User: A lone phenylalanine stands out among the aliphatic and polar side chains at this site on pyrroline-5-carboxylate reductase from Rhodospirillaceae bacterium. The target sequence is: MSKNLNTRAQQATEEIFNILGVRPSGPQGDKVAQAIEQVIAQALKKGVERSTEAAMEVCAADRGMADRVSEEIRSANKALVANLSAMS

The starting minibinder is: SEEEDEEFAEFFSALIDRLEKAFKKSKKKKKKDDDDDDDEDVEFYKQLIKKLKKKASDPKAMRKIYRIIFQ

In silico complex, binder last:
């Protein structure tokens, strides 16, 4: 658990460049790393949304509870990303 | 594994889509006369997207990338 999202994106970006045989400039590489980081974050968000939809289907038609659950999941994800970034 | 292949296809498609949107947005800004400054970035993204699409037919390389990202 020592890896954070930014580190994963940087490592993945370097390996992708090696596999493709591409040697971007620093700014070009940074933009690709940002795109990969955002895709990873979006994939995690989709997984959370699918789990949330399943839980809400069980919780029935309570929109207030759905909003609270969604906000808590968003806050936990944001805190996790911030904590991992501070540790680097 | 069929589930890993499906997740990888989703990730790869999302990555290409995000890169294409960034490339397309740069082109919209360049509707007018400002072509020269962005030509290096446009060419870089174009080549990157082409190479990614070619590697999409190589499942061994793509599984390696997926493992790096999600492990």
């Amino acid at each position: 658990m020592s890896k954070n999202l930014n580190t994963r994106a940087q490592q993945a970006t370097e390996e992708i460049f090696n596999i493709l045989g591409v040697r971007p400039s620093g700014p070009q590489g940074d933009k690709v790393a940002q795109a990969i980081e955002q895709v990873i974050a979006q994939a995690l968000k989709k997984g959370v949304e699918r789990s949330t939809e399943a839980a809400m289907e069980v919780c029935a038609a309570d929109r207030g509870m759905a909003d609270r659950v969604s906000e808590e999941i968003r806050s936990a994800n944001k805190a996790l990303v911030a904590n991992l970034s501070a540790m680097s | 594994s069929e589930e890993e292949d499906e997740e990888f296809a989703e990730f790869f498609s999302a990555l290409i889509d995000r890169l294409e949107k960034a490339f397309k947005k740069s082109k919209k800004k360049k509707k007018k006369d400002d072509d020269d400054d962005d030509d290096e970035d446009v060419e870089f993204y174009k080549q990157l997207i082409k190479k990614l699409k070619k590697k999409a037919s190589d499942p061994k390389a793509m599984r390696k990338i997926y493992r790096i990202i999600f492990q």

How do the two fit together?

Expert: All structures and outcomes here are computed predictions, and none is a measurement. That phenylalanine is the target's F17, part of a mostly helical, hydrophobic surface bordered by charged residues. The binder's first helix lies along target A35 and V39, its second covers F17, L20 and V32, and its third meets A12, I16 and I19.

User: What happens with F to Y at binder position 44 and I to R at position 69?

Expert: Predicted binding is weaker, so the starting design remains the current lead. Binder F44 sits against target V22, P24 and Q28, while I69 touches A12 and I40 and makes a backbone hydrogen bond to R8. The candidate has no reliable pose. A hydroxyl or a charge may be costly in such greasy surroundings, but either change could be responsible.

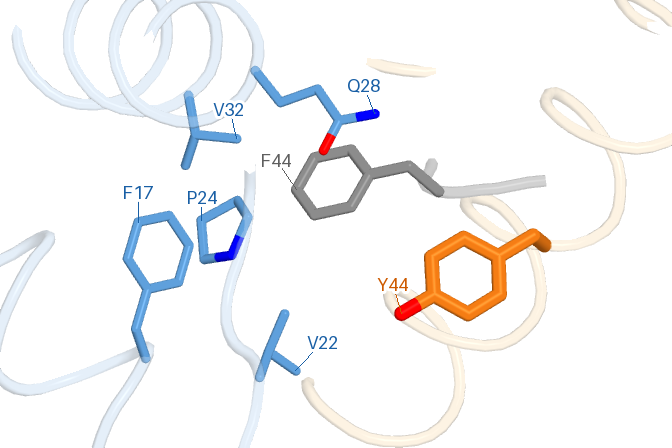
F to Y at position 44 near target F17, V22, P24, Q28 and V32, with the old side chain gray, the new one orange and target residues blue. Only one of the repeated predictions is pictured each time, with dashes for its possible hydrogen bonds; a bond that most other predictions lack is treated as absent in the text.

User: And E to Q at position 10 with L to W at position 48?

Expert: This candidate also scores below the current lead. Binder E10 forms a salt bridge with target R50, and L48 nestles among F17, L20 and V32. Glutamine removes the charge and tryptophan may overfill the space, though the pose is too uncertain to show either effect.

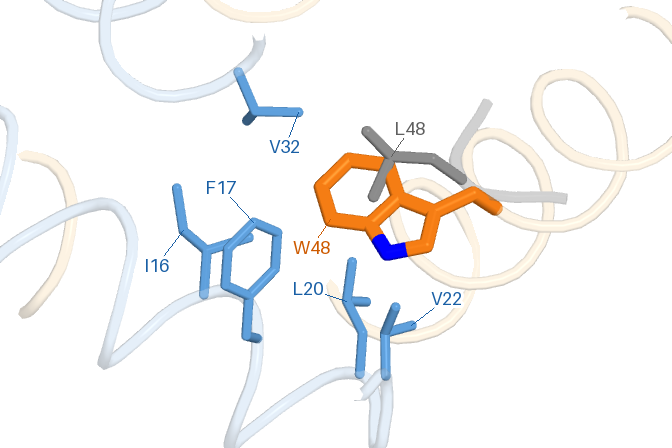
L to W at position 48, with target I16, F17, L20, V22 and V32.

User: What about R to E at position 18, A to L at position 22 and F to M at position 70?

Expert: Together they are predicted to stabilize the complex, and this becomes the current lead. Binder E18 gives up arginine's hydrogen bonds to target Q38 and Q42 but still rests on A35 and V39. L22 reaches target K31 and V32, where alanine has no lasting contact. In the third helix, M70 settles against target I40 and A43, whereas phenylalanine only grazes R8 and A43. Binder F44 also gains target F17. The added nonpolar contact may outweigh the lost polar bonds, but no single change can be credited.

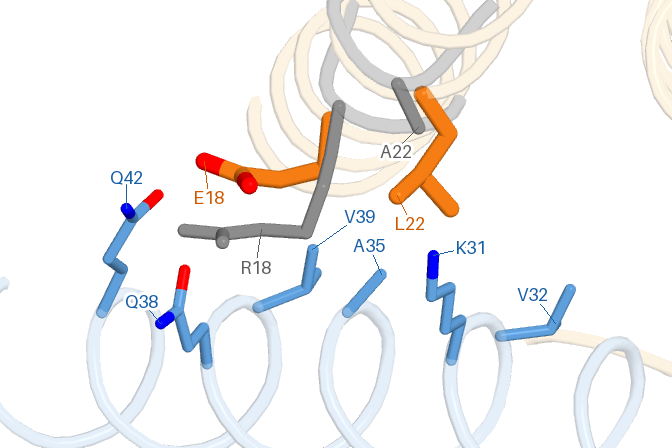
R to E at position 18 and A to L at position 22, with target K31, V32, A35, Q38, V39 and Q42.

User: How do F to L at position 44 and Y to H at position 45 fare?

Expert: The candidate is a far poorer predicted binder. In the current lead's second helix, F44 fits among target F17, V22, P24, Q28 and V32, while Y45 only brushes Q28, K31 and V32. No dependable pose emerges after the changes. Since F44 is much more engaged, losing its ring is the likelier cause.

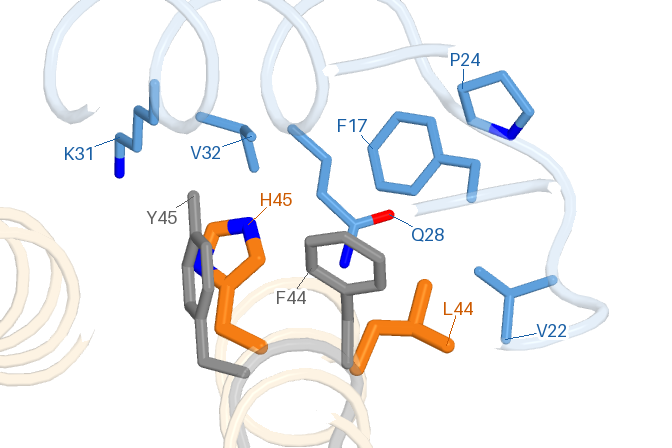
F to L at position 44 and Y to H at position 45, with target F17, V22, P24, Q28, K31 and V32.

User: Suppose F to L at position 44 comes with E to Q at position 10 instead?

Expert: Predicted binding is again much weaker, and the pose is unresolved. Binder Y45 is intact here, but the charge that pairs with target R50 is gone. Leucine at 44 is common to both large drops, suggesting that it cannot fill the space as a flat aromatic ring does.

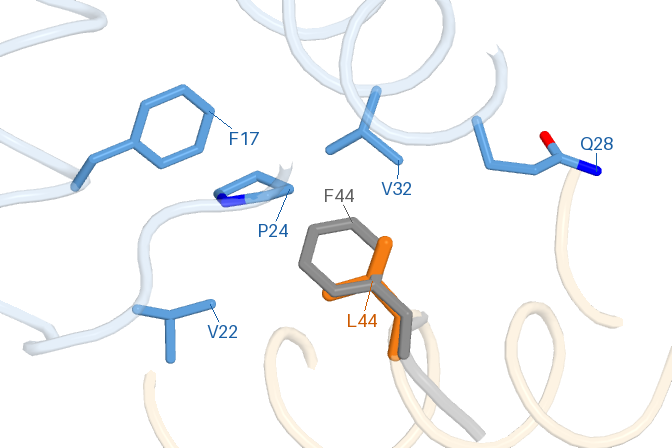
F to L at position 44, with target F17, V22, P24, Q28 and V32.

User: What comes of F to W at position 11 and K to I at position 51?

Expert: The pair is predicted to diminish binding. Binder W11 lies on target V39 just as phenylalanine does, so its bulk brings no new partner. K51 rests against target L20 and V22 and donates a hydrogen bond to the L20 backbone; isoleucine keeps only the nonpolar contact with L20. Losing lysine's reach and donor group may account for part of the drop.

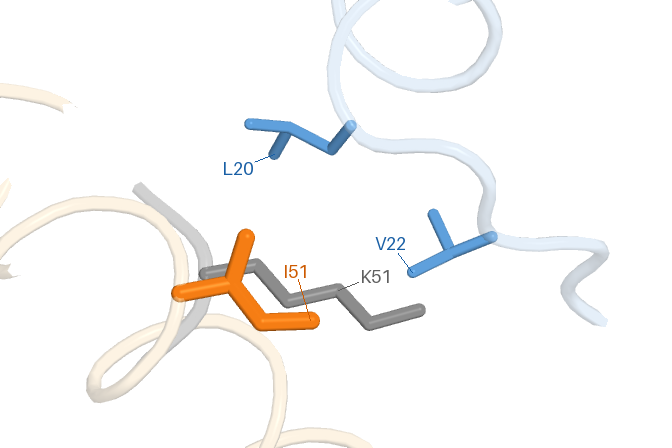
K to I at position 51, with target L20 and V22.

User: And D to F at position 41, A to E at position 56 and Q to A at position 71?

Expert: These changes are predicted to destabilize the complex. Binder D41 hydrogen-bonds to target Q28, and phenylalanine trades that bond for contact with P27 and Q28. Position 56 stays off the target, and the terminal position 71 only skims target R8 either way. The lost hydrogen bond is a plausible cause, though it is not isolated.

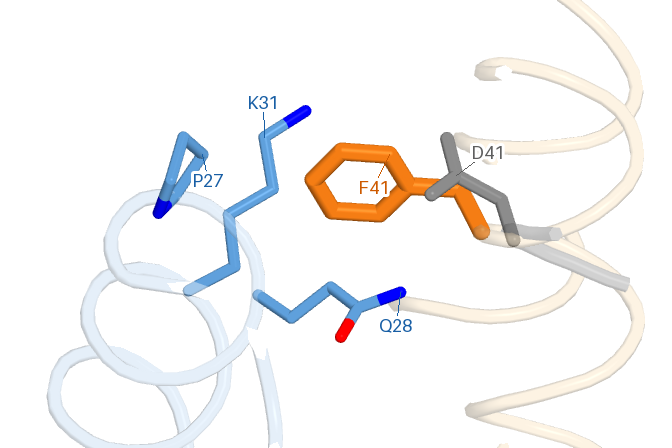
D to F at position 41, with target P27, Q28 and K31.

User: What does E to I at position 7 do alone?

Expert: It is predicted to boost binding, and the candidate becomes the current lead. Glutamate here in the first helix hardly meets target R50, whereas isoleucine lies against it. Arginine has a hydrocarbon stem as well as a charged tip, which may explain why a nonpolar neighbor suits it. Binder M70 also gains target L44, and Q71 gains a backbone hydrogen bond to target R8.

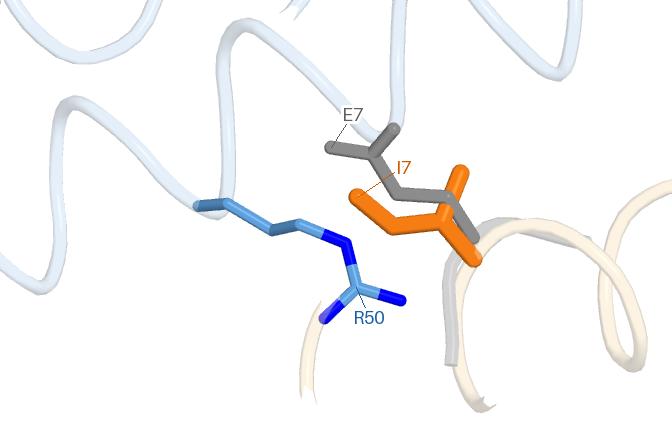
E to I at position 7, with target R50.

User: How about E to P at position 3 and R to N at position 67?

Expert: Predicted binding is essentially unchanged, so the current lead stays. These positions, in the first and third helices, have no persistent target contact before or after.

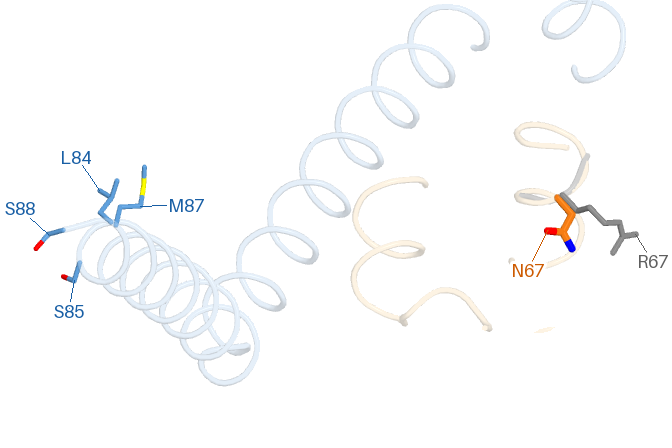
R to N at position 67, with target L84, S85, M87 and S88.

User: And D to G at position 34 with K to A at position 46?

Expert: The candidate scores level with the current lead and is not carried forward. Neither the loop position 34 nor position 46 in the second helix engages the target, so removing their charges appears to cost little.

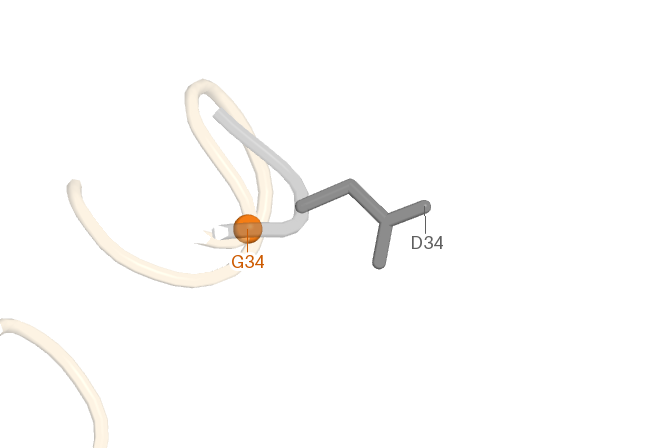
D to G at position 34, with no target residue near enough to draw.

User: What follows from Y to F at position 45, Q to R at position 47 and D to S at position 58?

Expert: There is no clear shift in predicted binding, and the current lead stands. Binder F45 leans on target K31, which tyrosine only brushes, and D41 gains a salt bridge to that lysine. Positions 47 and 58 remain uninvolved. Contacts lost elsewhere, including binder L22 with target V32, may offset the gains.

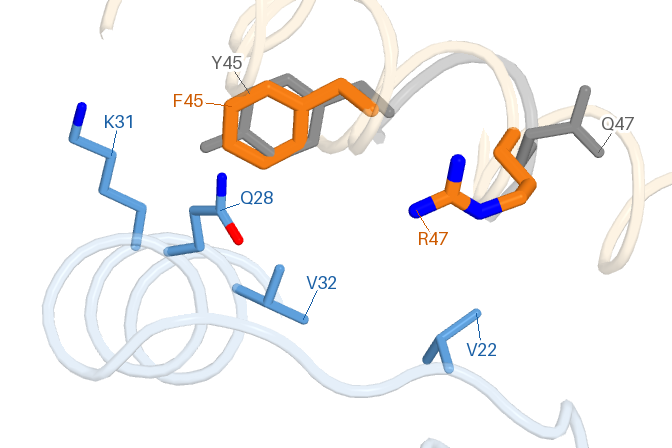
Y to F at position 45 and Q to R at position 47, with target V22, Q28, K31 and V32.

User: Does E to Q at position 4 matter?

Expert: It scores about the same and is left out. Neither side chain holds a contact with the target, and this charge near the binder's N terminus seems dispensable.

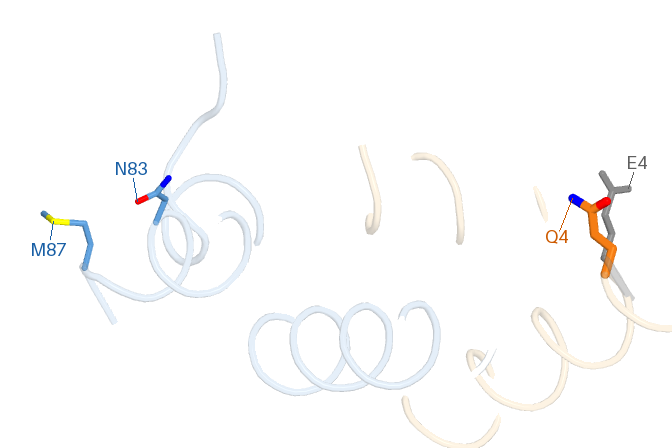
E to Q at position 4, with target N83 and M87.

User: What about L to I at position 15, F to N at position 44 and Y to Q at position 45?

Expert: This candidate scores far below the current lead. Binder I15 keeps target V39 and adds I36, but N44 merely grazes Q28, abandoning F17, V22, P24 and V32. Q45 is peripheral, like the tyrosine it replaces, and binder D41 loses its hydrogen bond to target Q28. Asparagine probably leaves the hydrophobic patch poorly covered, consistent with the decline in every candidate that replaces F44.

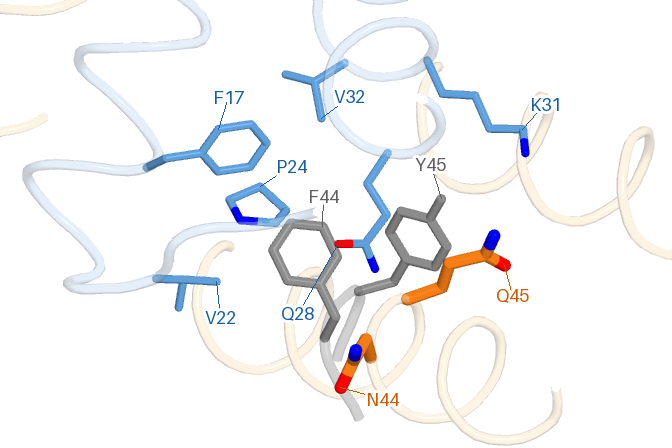
F to N at position 44 and Y to Q at position 45, with target F17, V22, P24, Q28, K31 and V32.

User: And E to P at position 2 with A to M at position 61?

Expert: The result is a better predicted binder and takes over as the current lead. Position 2 stays clear of the target. In the third helix, M61 just reaches target I19, which alanine does not steadily touch in the previous lead. Binder L52 gains target L20, and I68 gains I16. A closer fit along that target helix may help, although the proline's share is unknown.

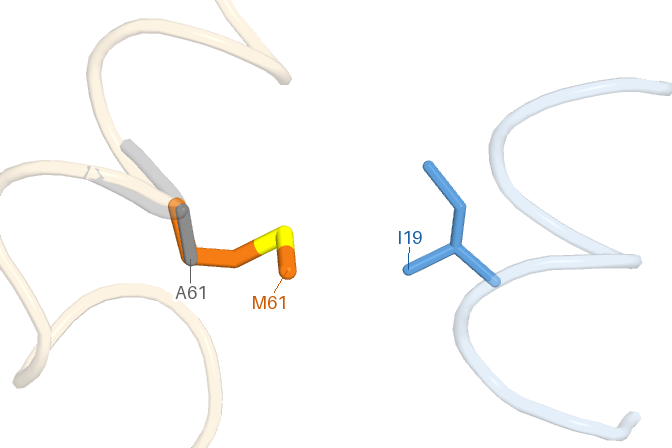
A to M at position 61, with target I19.

User: What happens with F to E at position 8 and F to V at position 11?

Expert: Predicted binding is stronger, making this the current lead. Position 8 has no stable target contact either way. Binder F11 lies on target V39 and A43, which valine only skims, while A14 gains V39, L15 gains I36 and E18 regains A35. The third helix loses some contacts. A smaller residue at 11 may let the first helix settle closer, which also fits the decline in the tryptophan candidate, but neither result isolates that position.

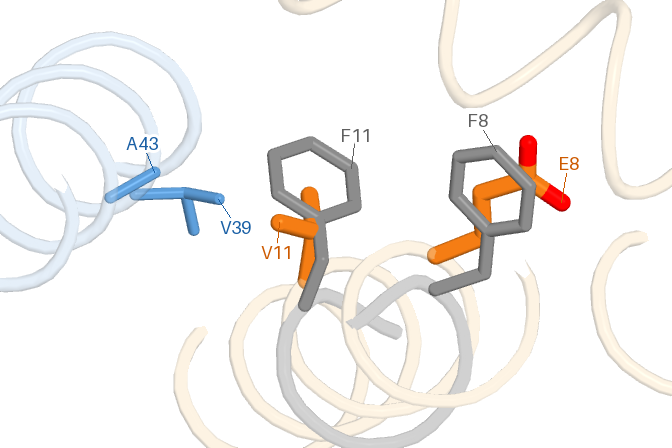
F to V at position 11 and F to E at position 8, with target V39 and A43.

User: How do S to A at position 13, K to A at position 28 and Y to F at position 45 fare?

Expert: They leave predicted binding about where it is and are not kept. The first two positions make no sustained target contact. Binder F45 again meets target K31 and D41 pairs with it, while L15 loses target I36. The tyrosine hydroxyl appears to matter little.

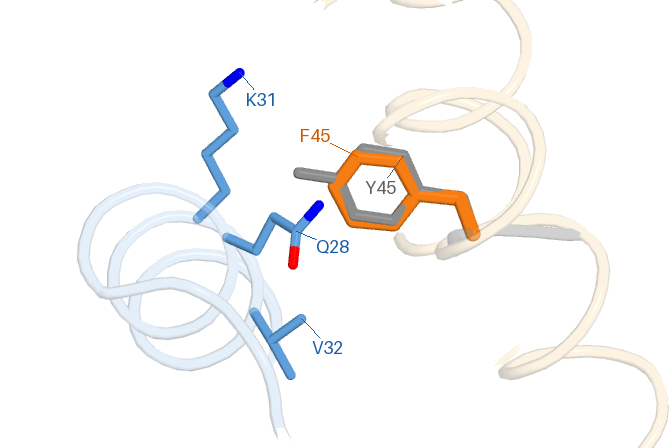
Y to F at position 45, with target Q28, K31 and V32.

User: And K to A at binder position 31 with D to S at position 33?

Expert: The candidate scores on a par with the current lead, which is retained. Both positions lie at the end of the first helix, away from the target before and after.

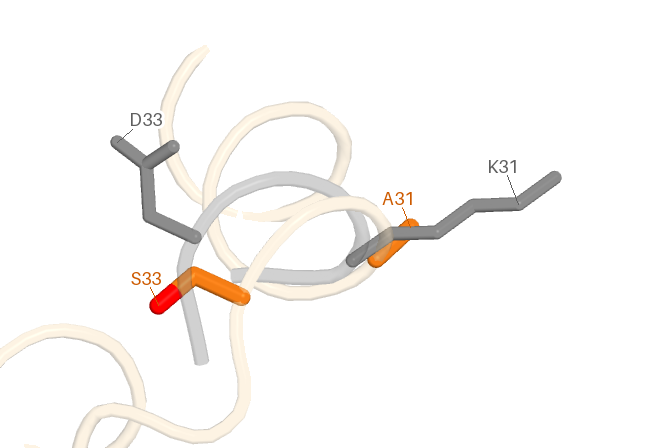
K to A at position 31 and D to S at position 33, with no target residue near enough to draw.

User: Which design comes out best, and what does this target want?

Expert: The best is the lead that takes in the changes at positions 8 and 11: SPEEDEIEAEVFSALIDELEKLFKKSKKKKKKDDDDDDDEDVEFYKQLIKKLKKKASDPKMMRKIYRIIMQ

It differs from the start by P2, I7, E8, V11, E18, L22, M61 and M70, and is a far better predicted binder, with a confidently modelled interface.

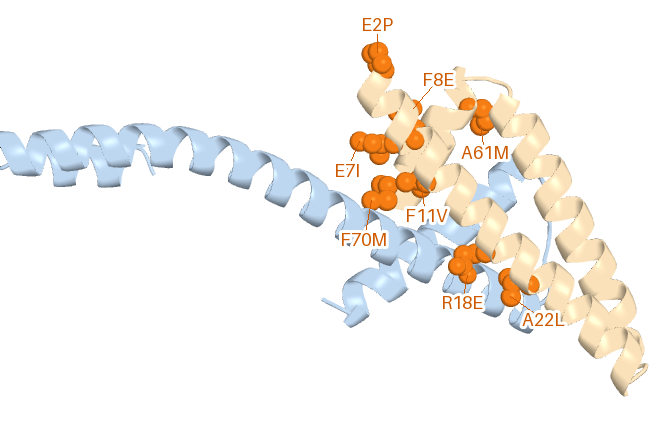
The whole final complex, with the target pale blue, the binder pale orange and side chains that differ from the start as orange spheres.

The predictions favor a hydrophobic center, with binder F44 against target F17, P24 and V32, and L48 beside it. Around this, they favor aliphatic side chains: L15, L19 and L22 along the target helix from K31 to V39, L52 on target L20, M61 on I19, I68 and I69 on I16, and M70 on A43. At the rim, they favor binder I7 against target R50, an acidic E10 pairing with K46 and R50, D41 hydrogen-bonding to Q28, and the long K51 reaching L20.

Above all, the predictions argue against replacing F44. They also caution against tryptophan at 11 or 48, arginine at 69, and removing the charges at 10, 41 or 51, though each of these changes appears only in combination with others.